The target was an HNH endonuclease.

Target sequence: MSFEFTEEYKTYIKSPRWKAVCQRAYATYGKRCMACGSPRKLQVHHATYDRFGRELIADLRVVCDKCHRAIHAMHRANRKVSLMLVTQRYILAKRARG

Starting nanobody (VHH), numbered sequentially along the chain: ELQLVESGGGLVQAGGSLTVSCAASGRTSDILAMGWSRQAPGKERELVAVIIGAVITRYADTVKGRFTISRDNAKNTLYLQMNSLKPEDTAMYYCAAADYFDSSPPYWGQGTQVTVSG

Co-folded model of the target and the binder:
């Protein structure tokens, strides 16, 4: 028997609550990727899941699809570093390179 | 190398309460979901409760309203508060965890026995 949580995750991400959280994140951070500046293919990234379902704005970052995939790839490569720290490092490094 | 260790099981009278705990150690960062399953003798393991993050929960119908799952992220500890216990709640209770990266097999603990007499 497997331990299943995928449907609860998908239900939340499709919910009006999550949509409202995304709108607040965009209002707070702007509709541009915080790492590369792109206005296209934006999504709201969880830098931590500690408050999944009752997120603080500080738990969230606005990033484009490409930067989002890169952050997760970096985190998969080093699971001993928290997702928050990986996210922060990626954004700072990307901004520094312009 | 994520390790899960359950504790708090024991013998309790029907109608009583018991809290079981699960301490997570090792690679504990970024655990997305944790949960409890149970297995009674001669039966298949069944899901009891799931928590995603700290607030999104799901319960088996047989325990809804009586059991409460919670998670203390600062201590990497999962709890199951069991109230109004019945003899049919007698089982080995197993902690499970899944990280957010993939659908790889969940991590399981060794279990803690709960026995409800009465």
């Amino acid at each position: 028997m497997s331990f299943e949580f995928t449907e609860e995750y998908k239900t939340y991400i499709k919910s009006p609550r999550w949509k409202a959280v995304c709108q607040r994140a965009y209002a707070t951070y702007g509709k541009r990727c915080m790492a590369c500046g792109s206005p296209r293919k934006l999504q709201v990234h969880h830098a931590t899941y500690d408050r999944f379902g009752r997120e603080l704005i500080a738990d969230l970052r606005v990033v484009c699809d490409k930067c989002h995939r890169a952050i997760h790839a970096m985190h998969r490569a080093n699971r001993k570093v928290s997702l928050m720290l990986v996210t922060q490092r990626y954004i700072l490094a990307k901004r520094a390179r312009g | 190398e994520l390790q899960l260790v359950e504790s708090g099981g024991g013998l309790v009278q029907a109608g009583g309460s018991l809290t079981v705990s699960c301490a997570a150690s090792g690679r504990t960062s970024d655990i997305l979901a944790m949960g409890w399953s149970r297995q009674a003798p001669g039966k298949e393991r069944e899901l009891v409760a799931v928590i995603i993050g700290a607030v999104i929960t799901r319960y088996a119908d047989t325990v809804k309203g009586r059991f409460t799952i919670s998670r203390d992220n600062a201590k990497n500890t999962l709890y199951l508060q069991m109230n109004s216990l019945k003899p049919e709640d007698t089982a080995m209770y197993y902690c499970a965890a899944a990280d957010y990266f993939d659908s790889s097999p969940p991590y399981w603990g060794q279990g803690t026995q709960v026995t409800v007499s009465g």

All structures and outcomes described here were computed by a model, and none was measured in an experiment.

## Candidate 1: F101Y/S104K

All told, the F101Y/S104K variant was predicted to bind the target more strongly. In CDR3, F101 had made no lasting contact, whereas Y101 hydrogen-bonded to target H72 and H75 and lay against both histidines, R76 and R79. A ring bearing a hydroxyl plausibly suited this polar patch. Neither serine nor lysine at binder position 104 held a contact, so tyrosine was the likelier contributor, although the mutations were not separated. Both entered the parent sequence.

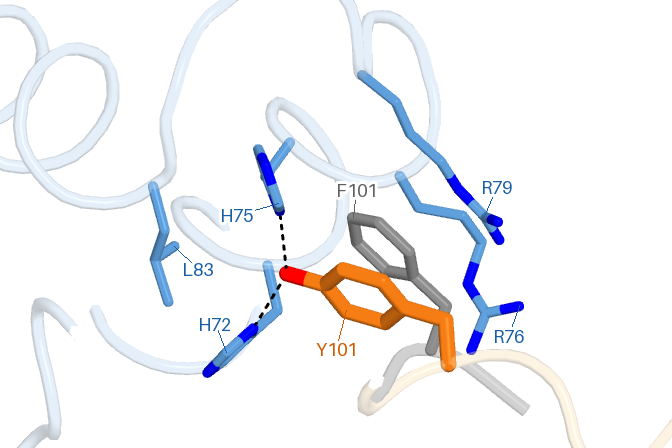
F101Y beside target H72, H75, R76 and R79, with the old side chain gray, the new one orange and target residues blue. Dashes in these pictures mark polar contacts in a single prediction; the text goes by what most predictions agree on, which may be fewer bonds.

## Candidate 2: R58N/P105K

Against the parent sequence, R58N/P105K was predicted to make the nanobody a better binder. In CDR2, R58 had formed a salt bridge with target E8 and a hydrogen bond to the E4 backbone. N58 gave up both but still touched E8 and hydrogen-bonded to it. Binder position 105 made little contact before or after, while S37 and R45 gained contacts with target S2, and binder S103 with target F5. The benefit may therefore have been indirect. Both mutations were carried forward.

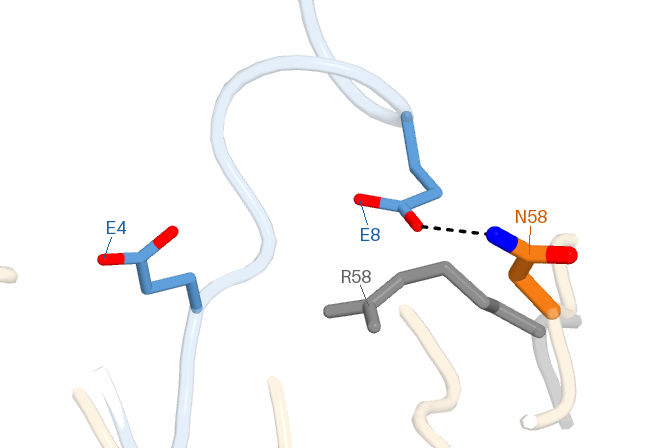
R58N with target E4 and E8.

## Candidate 3: D30E/A97I

In this binder, D30E/A97I reduced predicted binding. D30 in CDR1 had hydrogen-bonded to target H75, but the longer glutamate rested against target R79 instead. Binder position 97 only grazed target F3 with either side chain. The extra methylene at position 30 may have misplaced the carboxylate, though a cost from the bulkier isoleucine could not be excluded. The pair was discarded.

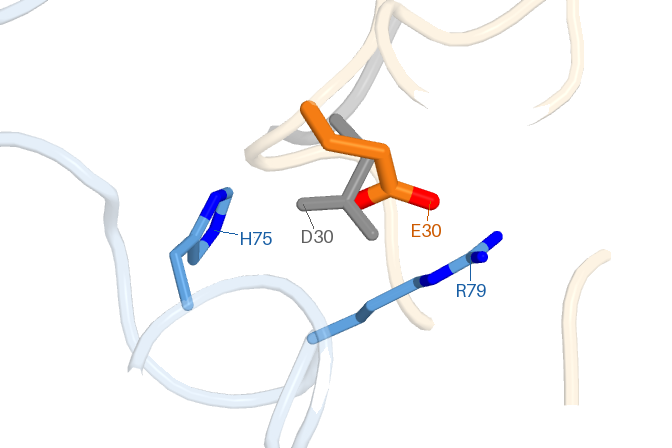
D30E with target H75 and R79.

## Candidate 4: S103L

The binder was changed by S103L, and what followed was an enhancement of predicted binding. Serine at this CDR3 position had touched target F5, whereas leucine reached both F5 and Y9. Binder A96 and Y100 also gained contacts with these rings, while those to target S2 were lost. A larger nonpolar side chain probably buried the aromatic surface more completely. S103L joined the parent sequence.

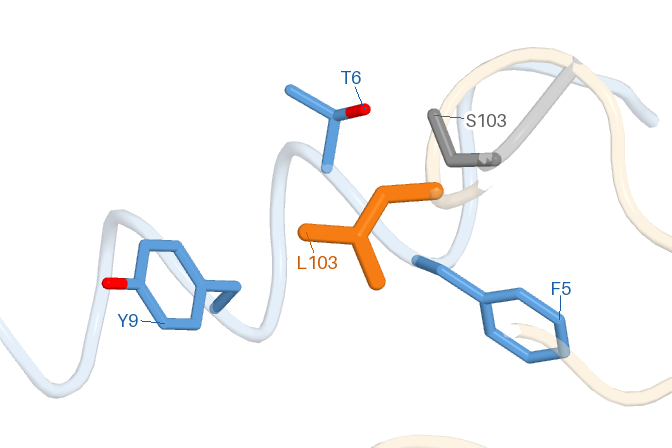
S103L with target F5, T6 and Y9.

## Candidate 5: Y101Q

With Y101Q, computed binding came out about equal to that of the parent sequence. Glutamine lost the tyrosine's contacts with target H75 and R79, but kept a hydrogen bond to the H72 backbone and made one to R76. Binder Y100 took up a hydrogen bond to target H75, and binder D30 left that histidine for a salt bridge with target R79. These exchanges apparently balanced out, and tyrosine was retained.

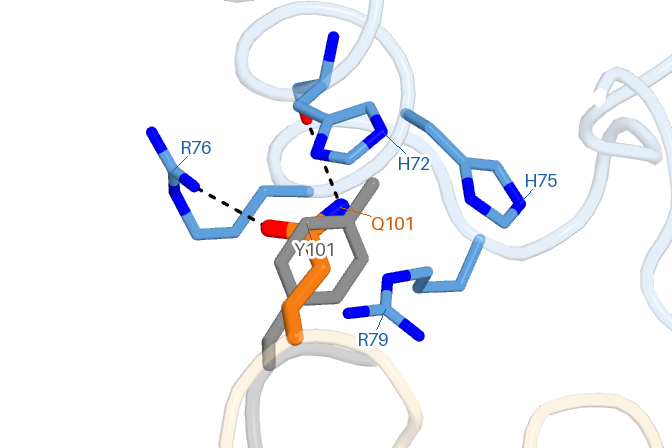
Y101Q with target H72, H75, R76 and R79.

## Candidate 6: V50K

Overall, the V50K variant bound the target more strongly in the model. In CDR2, valine had lain against target F5 and E8. Lysine preserved those contacts, reached target F3, hydrogen-bonded to the E4 backbone and formed a salt bridge with E8. Its hydrocarbon stem and charged tip seemed well matched to a site where aromatic rings adjoined an acid. It also restored the kinds of polar interaction given up with binder R58. V50K was adopted.

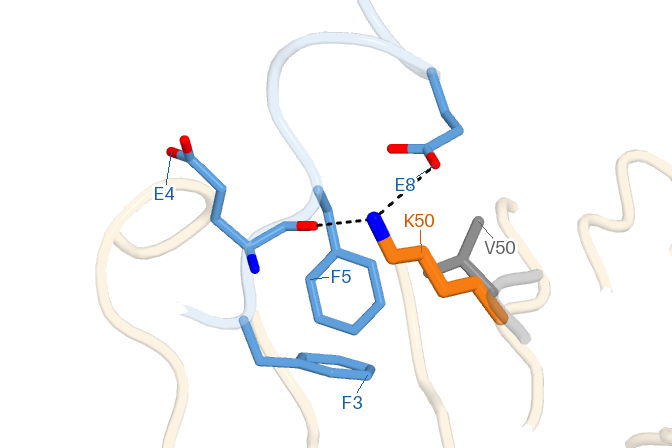
V50K with target F3, E4, F5 and E8.

## Candidate 7: L32K/D99G

Relative to the parent sequence, L32K/D99G was predicted to give a far poorer binder. L32 in CDR1 had nestled among target Y9, Y49 and F52, and lysine kept only Y49. In CDR3, glycine removed the salt bridge from D99 to target R79. Placing a charge among aromatic rings and deleting an ion pair could each have been costly, but their shares were unknown. Neither mutation was kept.

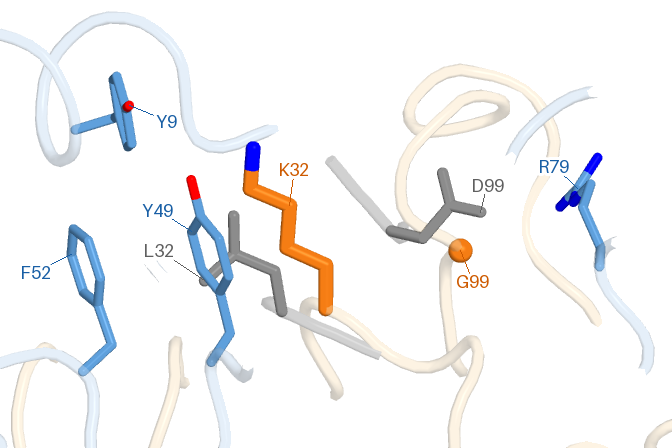
L32K/D99G with target Y9, Y49, F52 and R79.

## Candidate 8: A33R/P106F

In this nanobody, A33R/P106F sharply reduced modelled binding. Arginine at CDR1 position 33 touched target F5, as alanine had, and found no charged partner on the target. P106 in CDR3 had contacted both target F3 and F5, whereas phenylalanine met only F3. Binder D30 also lost its hydrogen bonds to target H75 and L83. The larger side chains may have crowded a closely fitted region, and the parent sequence stood.

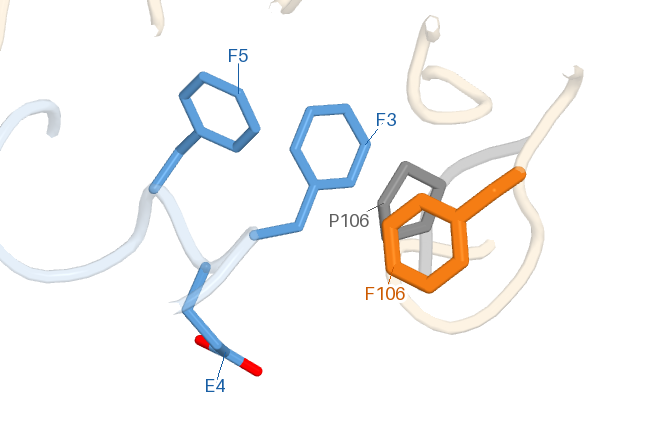
P106F with target F3, E4 and F5.

## Candidate 9: I56L

The binder received I56L, with no net effect on predicted binding. Both isomers at this CDR2 position lay against target Y12, F52 and G53, and only the contact between binder L103 and target T6 disappeared. The site appeared indifferent to where the nonpolar side chain branched. Isoleucine remained.

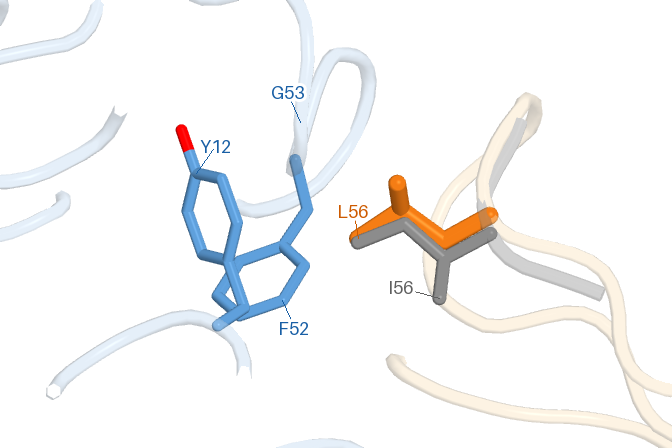
I56L with target Y12, F52 and G53.

## Candidate 10: I52Y/K104L

With I52Y/K104L, predicted binding roughly matched that of the parent sequence. Tyrosine in CDR2 kept the isoleucine's contacts with target F5, E8 and F52, added Y9, and hydrogen-bonded to E8 and the F5 backbone. Binder L104 settled against target T6, which lysine had only brushed. However, binder L32, K50 and L103 lost packing against target F52, E8 and T6, respectively. The new contacts may simply have displaced old ones, and the pair was not adopted.

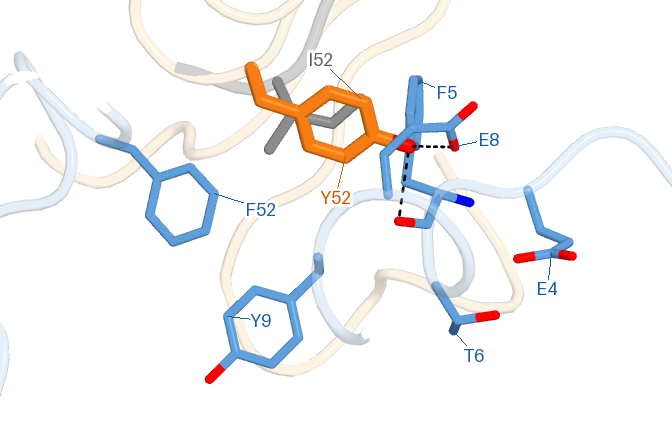
I52Y with target F5, E8, Y9 and F52.

## Candidate 11: G35Y/I52F

All told, the G35Y/I52F variant was computed to bind much more weakly. Binder G35 had scarcely reached target F3 and F5, and tyrosine contacted both. Phenylalanine at binder position 52 kept the old contacts and added target Y9. These local gains did not explain the result, although binder D30 lost contacts with target H75 and L83. Since a ring at position 52 had been tolerated in candidate 10, crowding at position 35 was the more plausible cause. Both mutations were dropped.

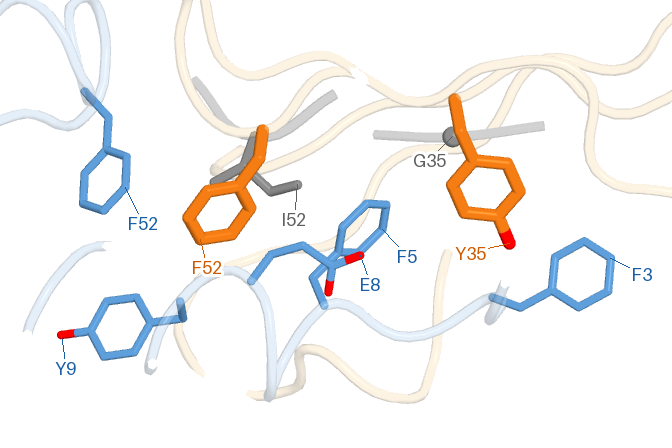
G35Y/I52F with target F3, F5, E8, Y9 and F52.

## Candidate 12: D30S/L103Y

Against the parent sequence, D30S/L103Y was expected to leave a much poorer binder. Binder D30 had hydrogen-bonded to target H75 and the L83 backbone, whereas serine hardly reached the target. Binder L103 had contacted target F5, T6 and Y9 and shared a backbone hydrogen bond with F5; tyrosine retained only the packing against F5. One replacement was perhaps too short and the other too bulky, disturbing separate parts of the interface at once. Neither was retained.

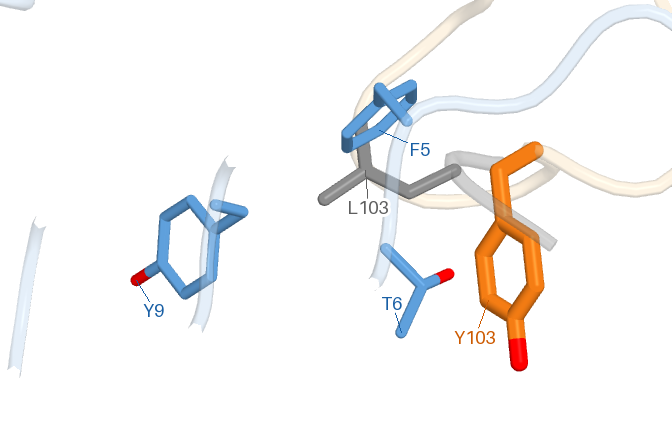
L103Y with target F5, T6 and Y9.

## Candidate 13: D30E/A33G

In this binder, D30E/A33G lowered predicted binding. Glutamate formed a salt bridge with target R79 but gave up the aspartate's hydrogen bonds to target H75 and L83. Glycine removed the methyl group with which binder A33 had met target F5. D30E had now appeared in two unfavorable pairs, suggesting that length mattered even with charge preserved, although it was never tested alone. The parent sequence was unchanged.

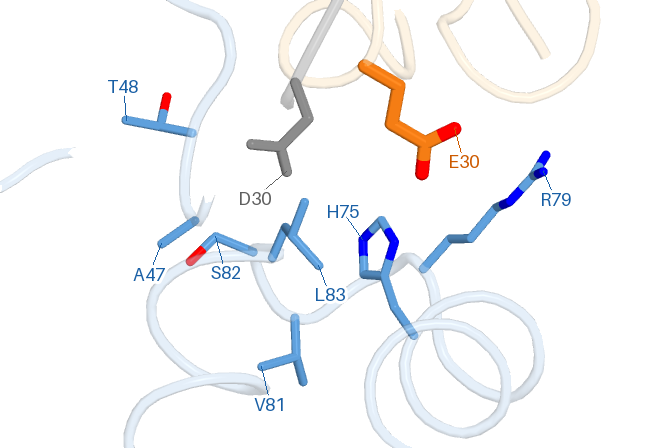
D30E with target H75, R79, S82 and L83.

## Candidate 14: K50N/D99I

The binder was altered by K50N/D99I, and a severe impairment of computed binding followed. Of the lysine's contacts, asparagine kept only target F5, losing F3, the E4 backbone and E8. Isoleucine at binder position 99 made no persistent contact in place of the salt bridge to target R79. The removal of ion pairs from two regions was a likely explanation, and the pair was rejected.

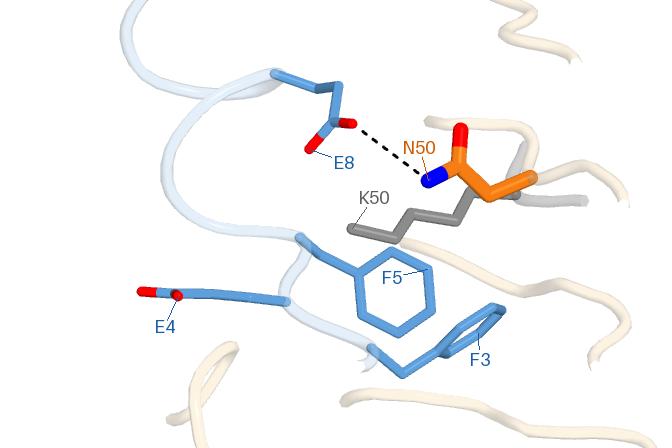
K50N with target F3, E4, F5 and E8.

## Candidate 15: A54T

With A54T, modelled binding came out level with that of the parent sequence. This CDR2 alanine had only skimmed target D50, F52 and R54, and threonine merely brushed F52. The position apparently lay at the rim of the interface, where the added hydroxyl found no partner. Alanine stayed.

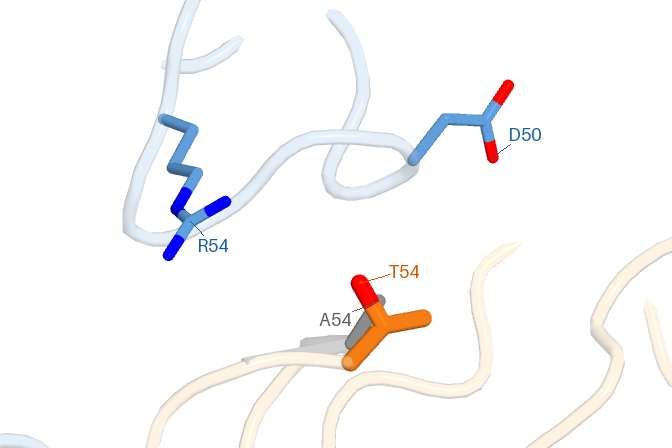
A54T with target D50 and R54.

## Candidate 16: I52V/A97P

Taken as a whole, the I52V/A97P variant was predicted to bind far more weakly. The smaller valine kept target E8 and F52 but no longer reached F5, and proline lost the alanine's marginal contact with that ring. The nanobody also shifted on the target, and its D30 lost the hydrogen bond to target H75. Proline restricts the backbone and may have distorted the base of CDR3, but its effect could not be separated from that of valine. Both were set aside.

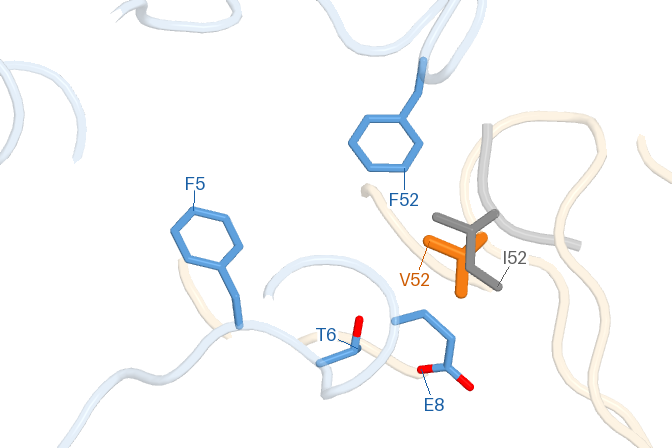
I52V with target F5, T6, E8 and F52.

## Candidate 17: Y101S

Compared with the parent sequence, Y101S was predicted to yield a poorer binder. Serine hydrogen-bonded to target R79 but lost the tyrosine's contacts with target H72, H75 and R76. Binder D30 and Y100 rearranged much as they had with Y101Q, so that movement alone was unlikely to account for the decline. The tolerated glutamine had still reached target H72 and R76, which suggested that this position needed polar reach more than a ring. Tyrosine was kept.

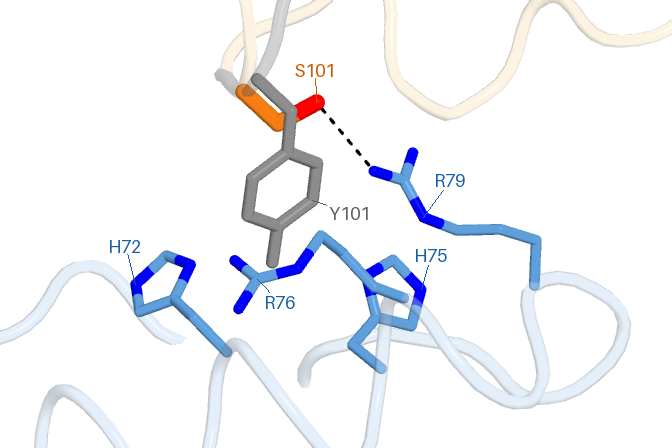
Y101S with target H72, H75, R76 and R79.

## Candidate 18: K50V/Y101F

In this nanobody, K50V/Y101F weakened computed binding. Both mutations restored starting residues. Valine lost the salt bridge to target E8, the hydrogen bond to the E4 backbone and the contact with F3. Phenylalanine still lay against target H75, R76 and R79, but lost H72 and all of the tyrosine's hydrogen bonds. The result agreed with candidates 1 and 6 without isolating the value of the hydroxyl. Neither reversion was accepted.

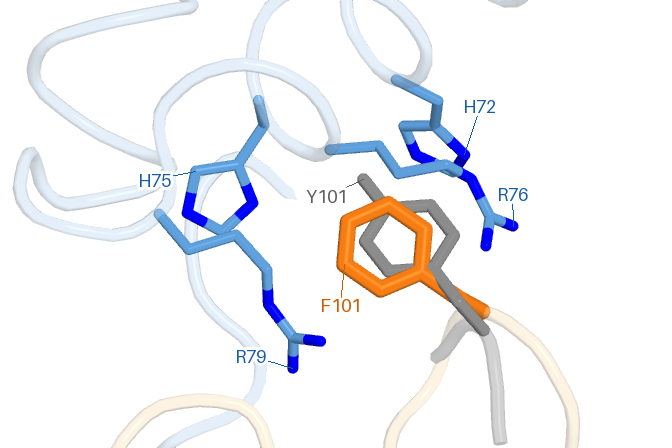
Y101F with target H72, H75, R76 and R79.

## Candidate 19: L32M

The binder was changed by L32M, and no net effect on binding was predicted. Methionine met target Y9, Y49 and F52 just as leucine had, and only the contact of binder L103 with target T6 was lost. Read alongside candidate 7, this suggested that nonpolar character mattered more here than exact shape. Leucine remained.

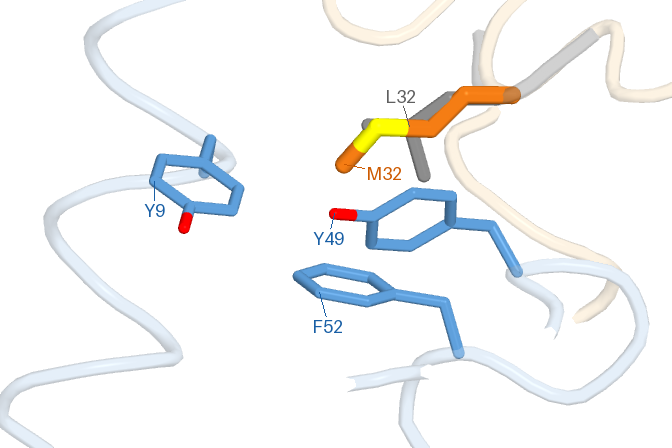
L32M with target Y9, Y49 and F52.

## The resulting design

The best design was candidate 6, which carried V50K/R58N/F101Y/S103L/S104K/P105K. It was predicted to bind far better than the starting nanobody, and its interface was modelled with confidence.

Final sequence: ELQLVESGGGLVQAGGSLTVSCAASGRTSDILAMGWSRQAPGKERELVAKIIGAVITNYADTVKGRFTISRDNAKNTLYLQMNSLKPEDTAMYYCAAADYYDLKKPYWGQGTQVTVSG

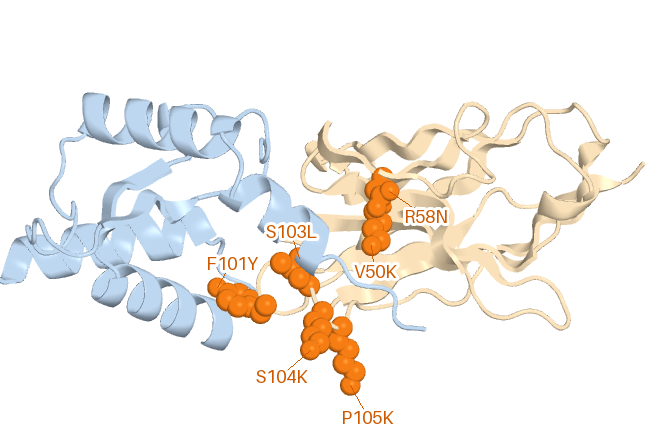
The whole final complex, with the target pale blue, the binder pale orange and side chains that differ from the start as orange spheres.

## What the predictions favored

The predictions favored close nonpolar packing around target F3, F5, Y9, Y12, Y49 and F52. Medium-sized side chains at binder positions 32, 52, 56 and 103 supplied much of it, supported by the compact A33 and P106 and by framework L47 and W108. Leucine at 103 improved on serine, while conservative changes at 32, 54 and 56 made little difference.

Around this aromatic surface, the predictions favored polar groups of suitable reach. Lysine at binder position 50 spanned the phenylalanines and paired with target E8, which binder N58 also hydrogen-bonded. Position 101 was best served by tyrosine or glutamine, both able to hydrogen-bond to the backbone of target H72. Binder D30 engaged target H75 and L83, and binder D99 paired with target R79, although the evidence for these aspartates came only from double mutations.

The predictions disfavored serine at binder position 101 and the replacement of K50 by shorter, neutral residues. They also disfavored combinations that put bulk at 33, 35 or 106, a charge at 32, tyrosine at 103 or proline at 97. Added contacts alone did not ensure better predicted binding, particularly when established ones were lost elsewhere.